# Fitting a nanobody to the acidic face of a SUKH-4 immunity protein

A glutamate sits in a surface loop of the SUKH-4 immunity protein from Pseudonocardiaceae, and the starting nanobody in this series met it with its framework, CDR2 and CDR3 all at once. The rest of the site mixed more acidic side chains with small polar and hydrophobic ones.

The target sequence: MLDRIRDNARATALLANVFDFDLTRQDPVERVHLASGGKLQVAAGDAAGGTFFVCDGGPVLYASSEGTAGIVAEDSTAAVRLVTGLPTWQDVVACAPDVDAMRAAFEASYAELREEEPELDRLRAEVAAELELDEVPVEELLASLSVCLTELSPGFVLLNEDGDEYEPL

The starting nanobody: EVQLVESGGGLVQPGGSLRLSCAASGFTFSKYWMSWVRQAPGKGLEWIGRITDDGSTYYNPSLKSLVTISRDNSKNTLYLQMNSLRAEDTATYYCARHKTRGRTALGIWGQGTTVTVSS

Here is the predicted structure of the unmutated complex.
Amino acid sequence: MLDRIRDNARATALLANVFDFDLTRQDPVERVHLASGGKLQVAAGDAAGGTFFVCDGGPVLYASSEGTAGIVAEDSTAAVRLVTGLPTWQDVVACAPDVDAMRAAFEASYAELREEEPELDRLRAEVAAELELDEVPVEELLASLSVCLTELSPGFVLLNEDGDEYEPL
Amino acid sequence: EVQLVESGGGLVQPGGSLRLSCAASGFTFSKYWMSWVRQAPGKGLEWIGRITDDGSTYYNPSLKSLVTISRDNSKNTLYLQMNSLRAEDTATYYCARHKTRGRTALGIWGQGTTVTVSS
């Protein structure tokens, strides 16, 4: 998936500017590593200094600039589906694993985002088309995010250079 | 029409203090989370911290002891207090509004104000 984005200038620009998944942002706010010793590769960053990492085996870990982290997607394809289909995903994470509460938070935050970006639905569809990516229903994205945050994240403990543990998202 | 205007930058000596202001207009300031971000010459963006609509603050761990964020909703103004400044704190400082009334990432930025820390 990441190579496909890099090879598509339009998809790269939309993901960076509209969906806050910027492949040019390669510098996390501090050096980090998994407690397991597993590998991390920077995939992208966001405007608030957060970083998406691809872990060994393919899961995508998000590390915030505030010292929180968790698995948000099973692989990079799922991460792109997450950021395009749930562009306000950070507003719903505190509600996990309550998918009904996550949906309510998403609906409210998405309405706010669409007021700021009236073309949002069209731009999401354009990214999906450019990347040959089948769009997934919001309910499936919320359920997947809930599982990643609560069931997968405990296996991916992130540490800074001082050995301090990142808190859950 | 959303506008953020930073001010209060300038030259300061090492060990000094400085207070930056961000004047907001075109939106209901009291309802949004706000952030400060900085960019040193030739470096990437570094998130400093945020303040929620109810006044709770969160800081980048590396800067936590050096900065304080506050807001005055009656004046539509965000503040950054910086203390014990060092040459490495030389940067352009930006205020930013979150895209939603919550945590979703920063979408609206000011033009920045430059702080230079030099003897």

All structures and binding effects here were computed rather than measured, so they could be mistaken. Residues are numbered sequentially along each chain, not by an antibody scheme.

That glutamate was the target's E66. The nanobody's CDR3 also reached the target's D20, in a loop, and D91, E112 and E116, in helices. Each mutant was made from the best design so far and compared with it.

## The arginines facing E66

The first mutation was R103N, in CDR3, and its predicted effect on affinity was severely detrimental. The arginine had formed a salt bridge with the target's E66, rested against Q90 and made a backbone hydrogen bond to D91. With asparagine, the nanobody could not be placed reliably on the target. The short, neutral amide may have given up arginine's reach and charge without offering anything in return.

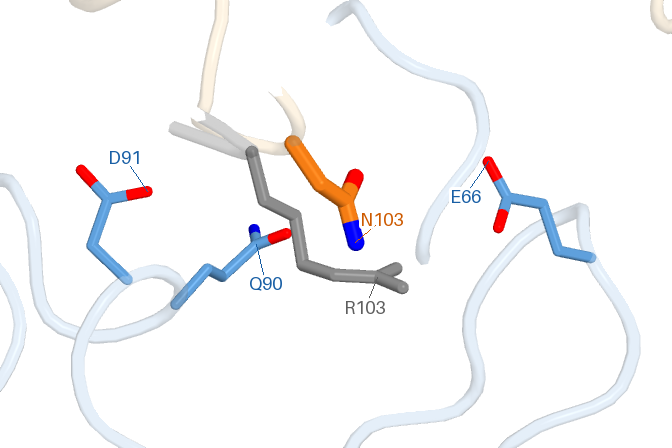
R103N, with the old side chain in gray, the new one in orange and the target's E66, Q90 and D91 in blue. Here and below, any dashes link polar atoms that lie close in one sampled model; the text counts only contacts that most of the models share.

Modelled engagement of the target waned sharply with R50L, in CDR2. This arginine had also lain against the target's E66 and paired with its charge. The mutant had no dependable binding geometry to inspect, but leucine's side chain cannot hydrogen bond, which plausibly made it a poor neighbor for a carboxylate. The starting design stayed in front.

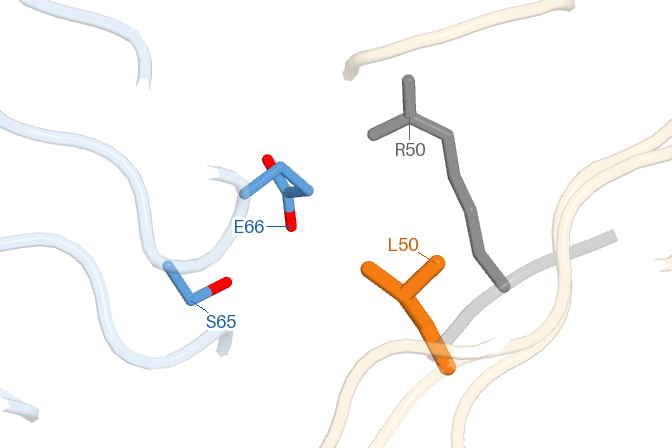
R50L beside the target's S65 and E66.

## CDR3 against D20 and D91

There was reason to expect that A105G, in CDR3, made binding much stronger. Alanine had pressed against the target's D20, whereas glycine only grazed it. Less contact can be an advantage: the methyl group may have crowded the aspartate, or glycine may have allowed a backbone shape that suited the site. A105G was carried forward.

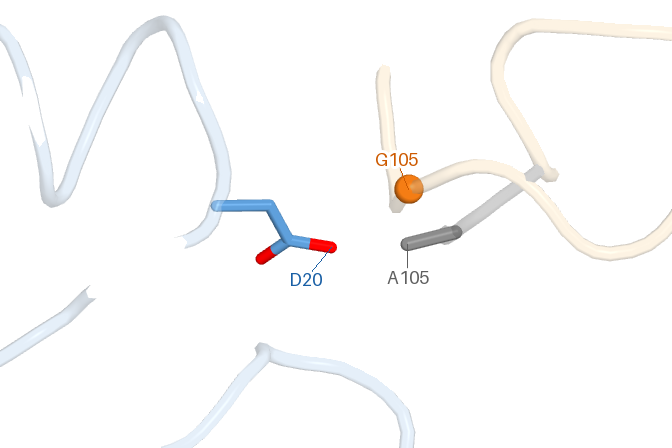
A105G next to the target's D20.

On that background, the computed effect of R103P on affinity was beneficial. In the best design so far, the arginine had held its earlier contacts along with hydrogen bonds to the target's Y62 and Q90. Proline gave up the polar bonds, salt bridge included, and nestled against Q90 and D91.

Elsewhere, the binder's Y32 gained a hydrogen bond to the target's E112, its Y58 met the target's S65, and its T104 bonded to the backbone of D91. Proline's ring restricts the backbone as asparagine cannot, and it may have held CDR3 in a shape that seated the whole nanobody better. The best design so far became A105G/R103P.

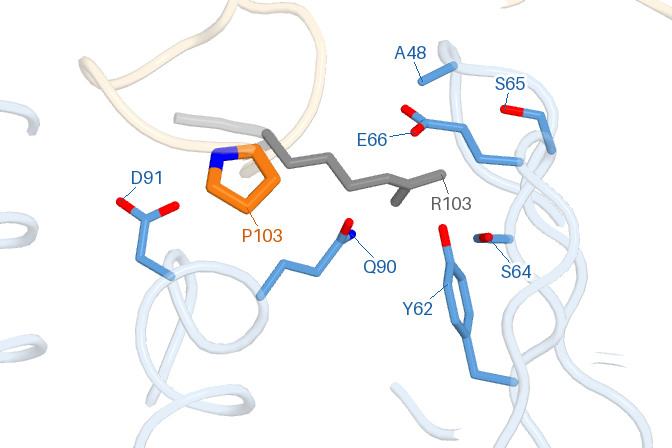
R103P among target residues including Y62, E66, Q90 and D91.

## The helix carrying E112 and E116

Predicted engagement of the target by the CDR1 mutant Y32D fell steeply. Tyrosine had donated a hydrogen bond to the target's E112, and with aspartate no convincing complex emerged. The likely problem was that the mutation both removed a donor and brought a negative charge toward an acidic helix.

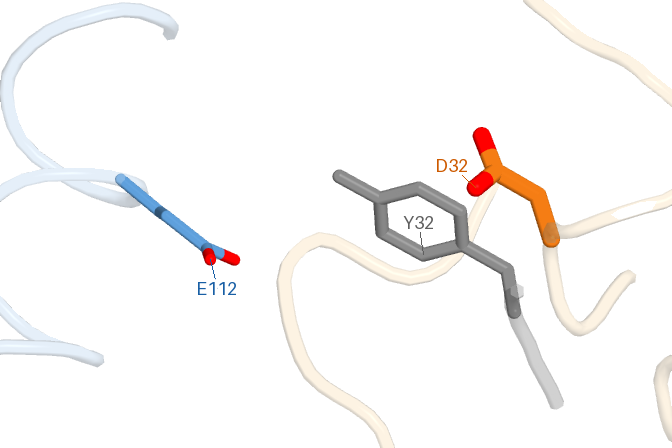
Y32D near the target's E112.

R101K, in CDR3, was expected to make binding weaker. Arginine had formed a salt bridge with the target's E112, while lysine lay against that residue and made a backbone hydrogen bond instead. The binder's Y58 also lost touch with the target's S65. Since the charge was unchanged, arginine's longer reach and forked tip probably mattered.

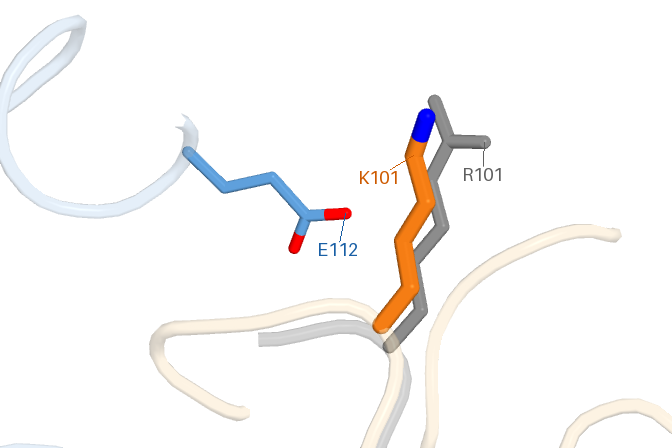
R101K alongside the target's E112.

For R97H, also in CDR3, the modelled effect on affinity was strongly detrimental. A salt bridge with the target's E116 became a hydrogen bond. The binder also lost the hydrogen bonds from Y32 to the target's E112 and from T104 to the backbone of D91. Histidine is shorter and mostly neutral, so it may have anchored the loop less firmly. None of these mutations was kept.

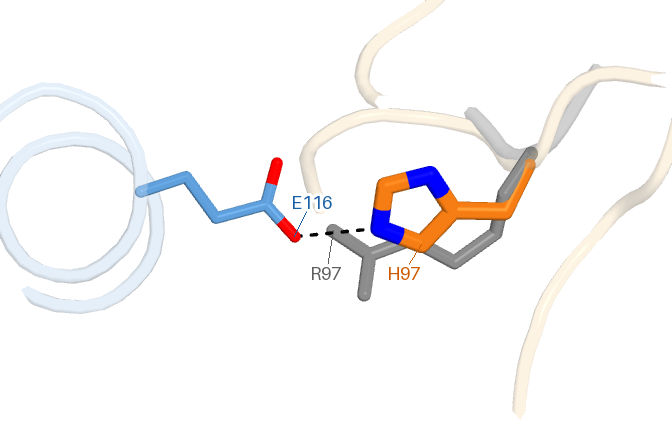
R97H facing the target's E116.

## The loops carrying D20 and E66

With G105N, computed engagement of the target dropped markedly. Glycine had only brushed the target's D20 and Q90, and the asparagine mutant's placement was too uncertain to interpret. Alanine and asparagine both ranked well below glycine, suggesting that this CDR3 position had little room for a side chain or needed glycine's backbone freedom. Glycine stayed.

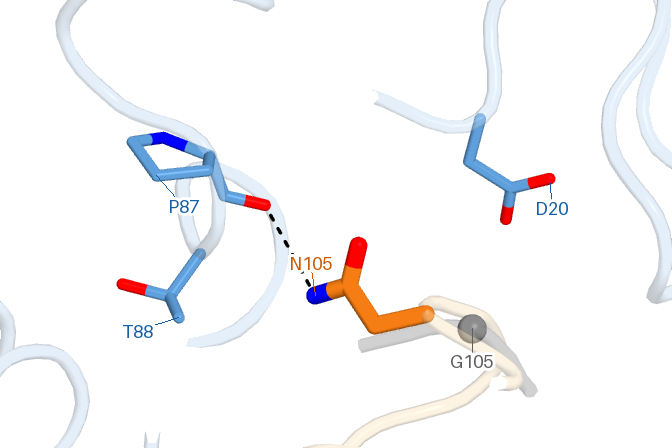
G105N with the target's D20, P87 and T88.

There were grounds to expect stronger binding from R50H. Histidine stayed against the target's E66 and replaced the salt bridge with a hydrogen bond. The binder's aromatics gained close contacts: Y32 with the target's E112, W33 with E66 and W47 with V29. In exchange, the binder's Y58 left the target's S65, T100 left T88, and T104 lost a hydrogen bond to the T88 backbone.

Taken with the leucine result, this suggested that position 50 needed a polar partner for E66, though not necessarily a charged one. A compact ring may also have let its neighbors move closer. A105G/R103P/R50H became the best design so far.

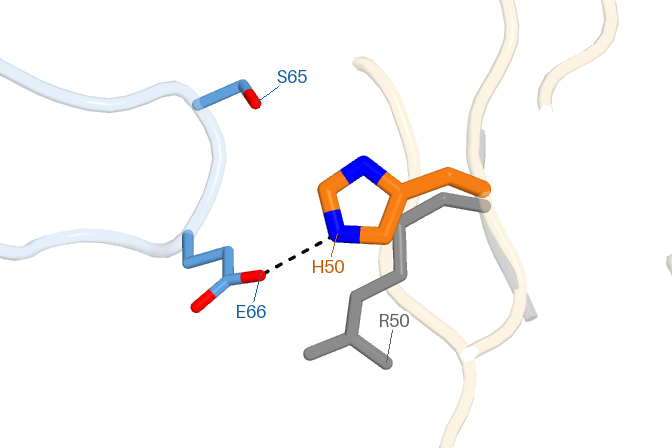
R50H beside the target's S65 and E66.

Little or no effect on affinity was predicted for Y58F, in CDR2. Either ring leaned on the target's E66, so the tyrosine hydroxyl appeared dispensable. The binder's R101 lost its backbone hydrogen bond to the target's E112 at no evident cost. With no clear gain, tyrosine was retained.

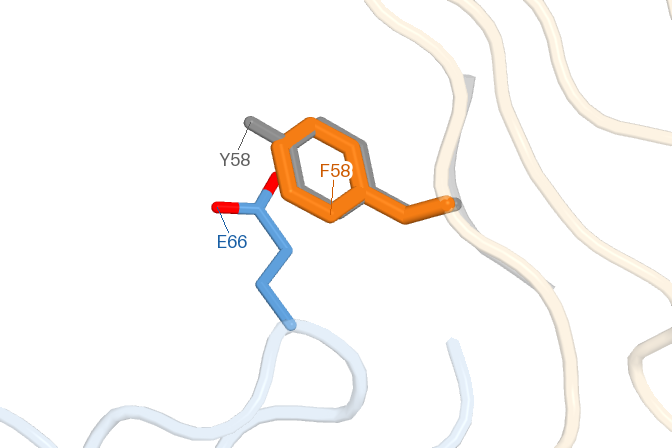
Y58F against the target's E66.

## The rim near E116

Engagement of the target was predicted to wane with I108N, at the end of CDR3. Both side chains made only glancing contact with the target's E116, and the binder's T104 even regained its hydrogen bond to the backbone of the target's T88. The contacts did not explain the decline. Isoleucine, which was kept, may have helped support the loop from within the nanobody.

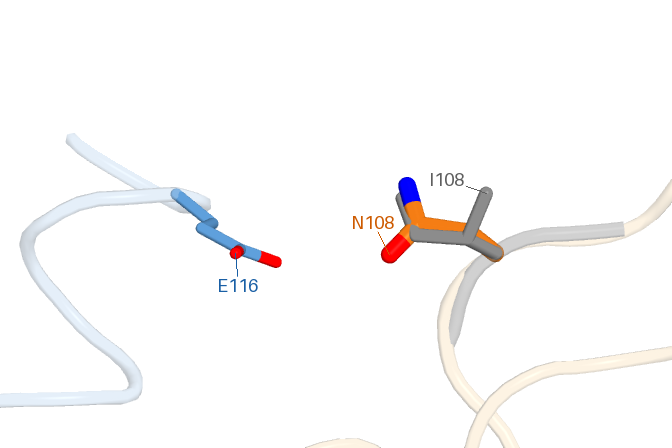
I108N near the target's E116.

## CDR1 and CDR3 around E66 and Q90

There was reason to expect far weaker binding from W33K, in CDR1. Tryptophan had rested on the target's E66, and lysine formed a salt bridge with it. The binder's T100 also gained contact with the target's T88 and D91, and its R101 made a backbone hydrogen bond to D91.

However, the binder's Y32, L45 and N60 lost their close fit against the target's E112, R25 and V29, respectively. The new charge pair apparently could not replace a broad ring that helped seat the nanobody, and the mutation was dropped.

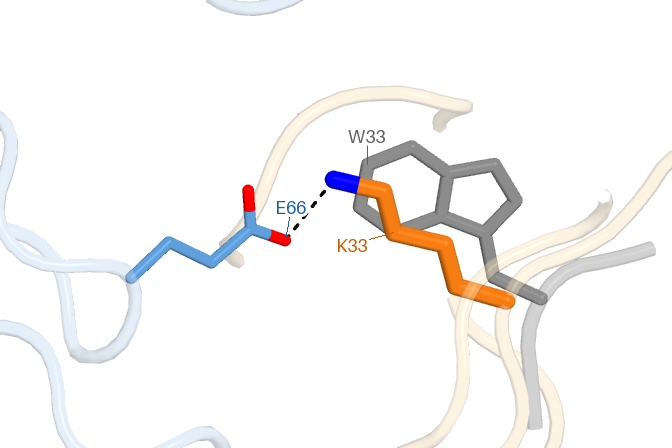
W33K next to the target's E66.

The computed effect of P103L on affinity was heavily detrimental. Leucine kept proline's contact with the target's Q90, but met D91 through a backbone hydrogen bond instead of lying against it. In CDR1, Y32 lost both its hydrogen bond and its snug fit with the target's E112, and W33 came away from E66. Those losses fitted the idea that proline helped position more than its own loop.

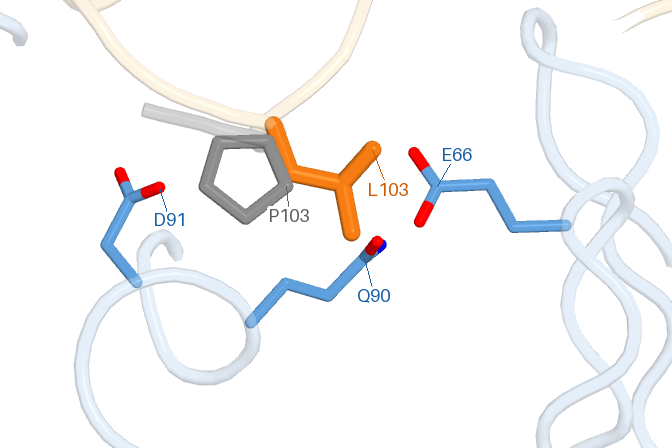
P103L with the target's E66, Q90 and D91.

Modelled engagement also declined greatly with P103M. Methionine reached the target's E66 and made a backbone hydrogen bond to D91, but no longer sat against Q90. The same CDR1 contacts disappeared as with leucine. Such similar damage from different hydrophobic side chains pointed to proline's shape and rigidity as its useful features, and proline stayed.

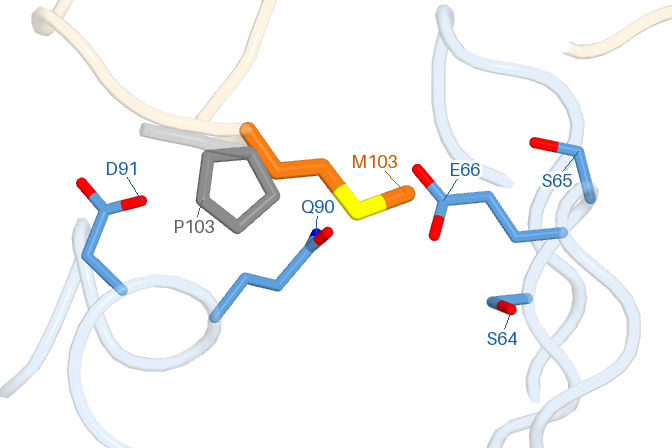
P103M among target residues including S65, E66, Q90 and D91.

W33A was expected to make binding much weaker. Alanine kept no lasting contact with the target where tryptophan had covered E66, and the neighboring binder residue Y32 again lost its close fit on the target's E112. Neither alanine nor lysine could stand in for tryptophan, which suggested that its large, flat surface was what counted.

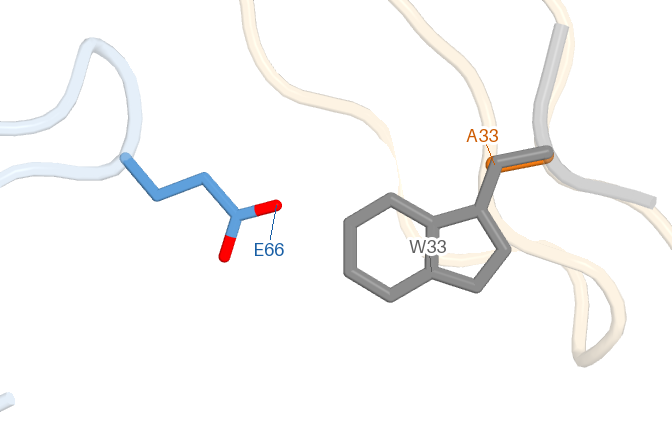
W33A opposite the target's E66.

## The interface as a whole

The best design overall was R50H/R103P/A105G, with a confidently modelled interface and much stronger predicted binding than the start.

Its sequence: EVQLVESGGGLVQPGGSLRLSCAASGFTFSKYWMSWVRQAPGKGLEWIGHITDDGSTYYNPSLKSLVTISRDNSKNTLYLQMNSLRAEDTATYYCARHKTRGPTGLGIWGQGTTVTVSS

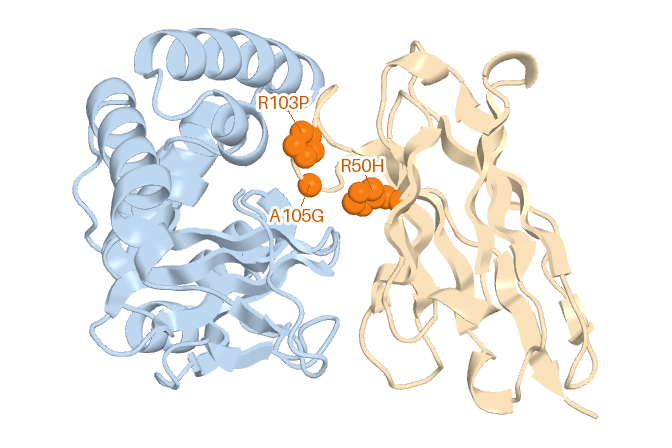
The whole final complex, with the target in pale blue, the binder in pale orange and the side chains that differ from the start as orange spheres.

Along the target's E112 and E116, the predictions favored arginines at binder positions 101 and 97, with tyrosine at 32 as a hydrogen bond donor. Around the target's E66 they favored rings: a polar histidine at 50, a broad tryptophan at 33, and either tyrosine or phenylalanine at 58. Within CDR3 they preferred rigid proline at 103, tiny glycine at 105 and hydrophobic isoleucine at 108.

Other binder contacts in the final model went untested by mutation. T100 and T104 hydrogen bonded to the target's D91, K99 paired with D20, and the framework's W47 covered the target's V29, A48, G49 and S65.

The changes to avoid, by these predictions, were an acid facing E112, shorter substitutes for R97 or R101, leucine at 50, asparagine at 108, a side chain at 105, and loss of the ring at 33 or 103. Acidic as this target is, the models rewarded positive charge selectively, favoring salt bridges along the helix but close fit and hydrogen bonding at E66.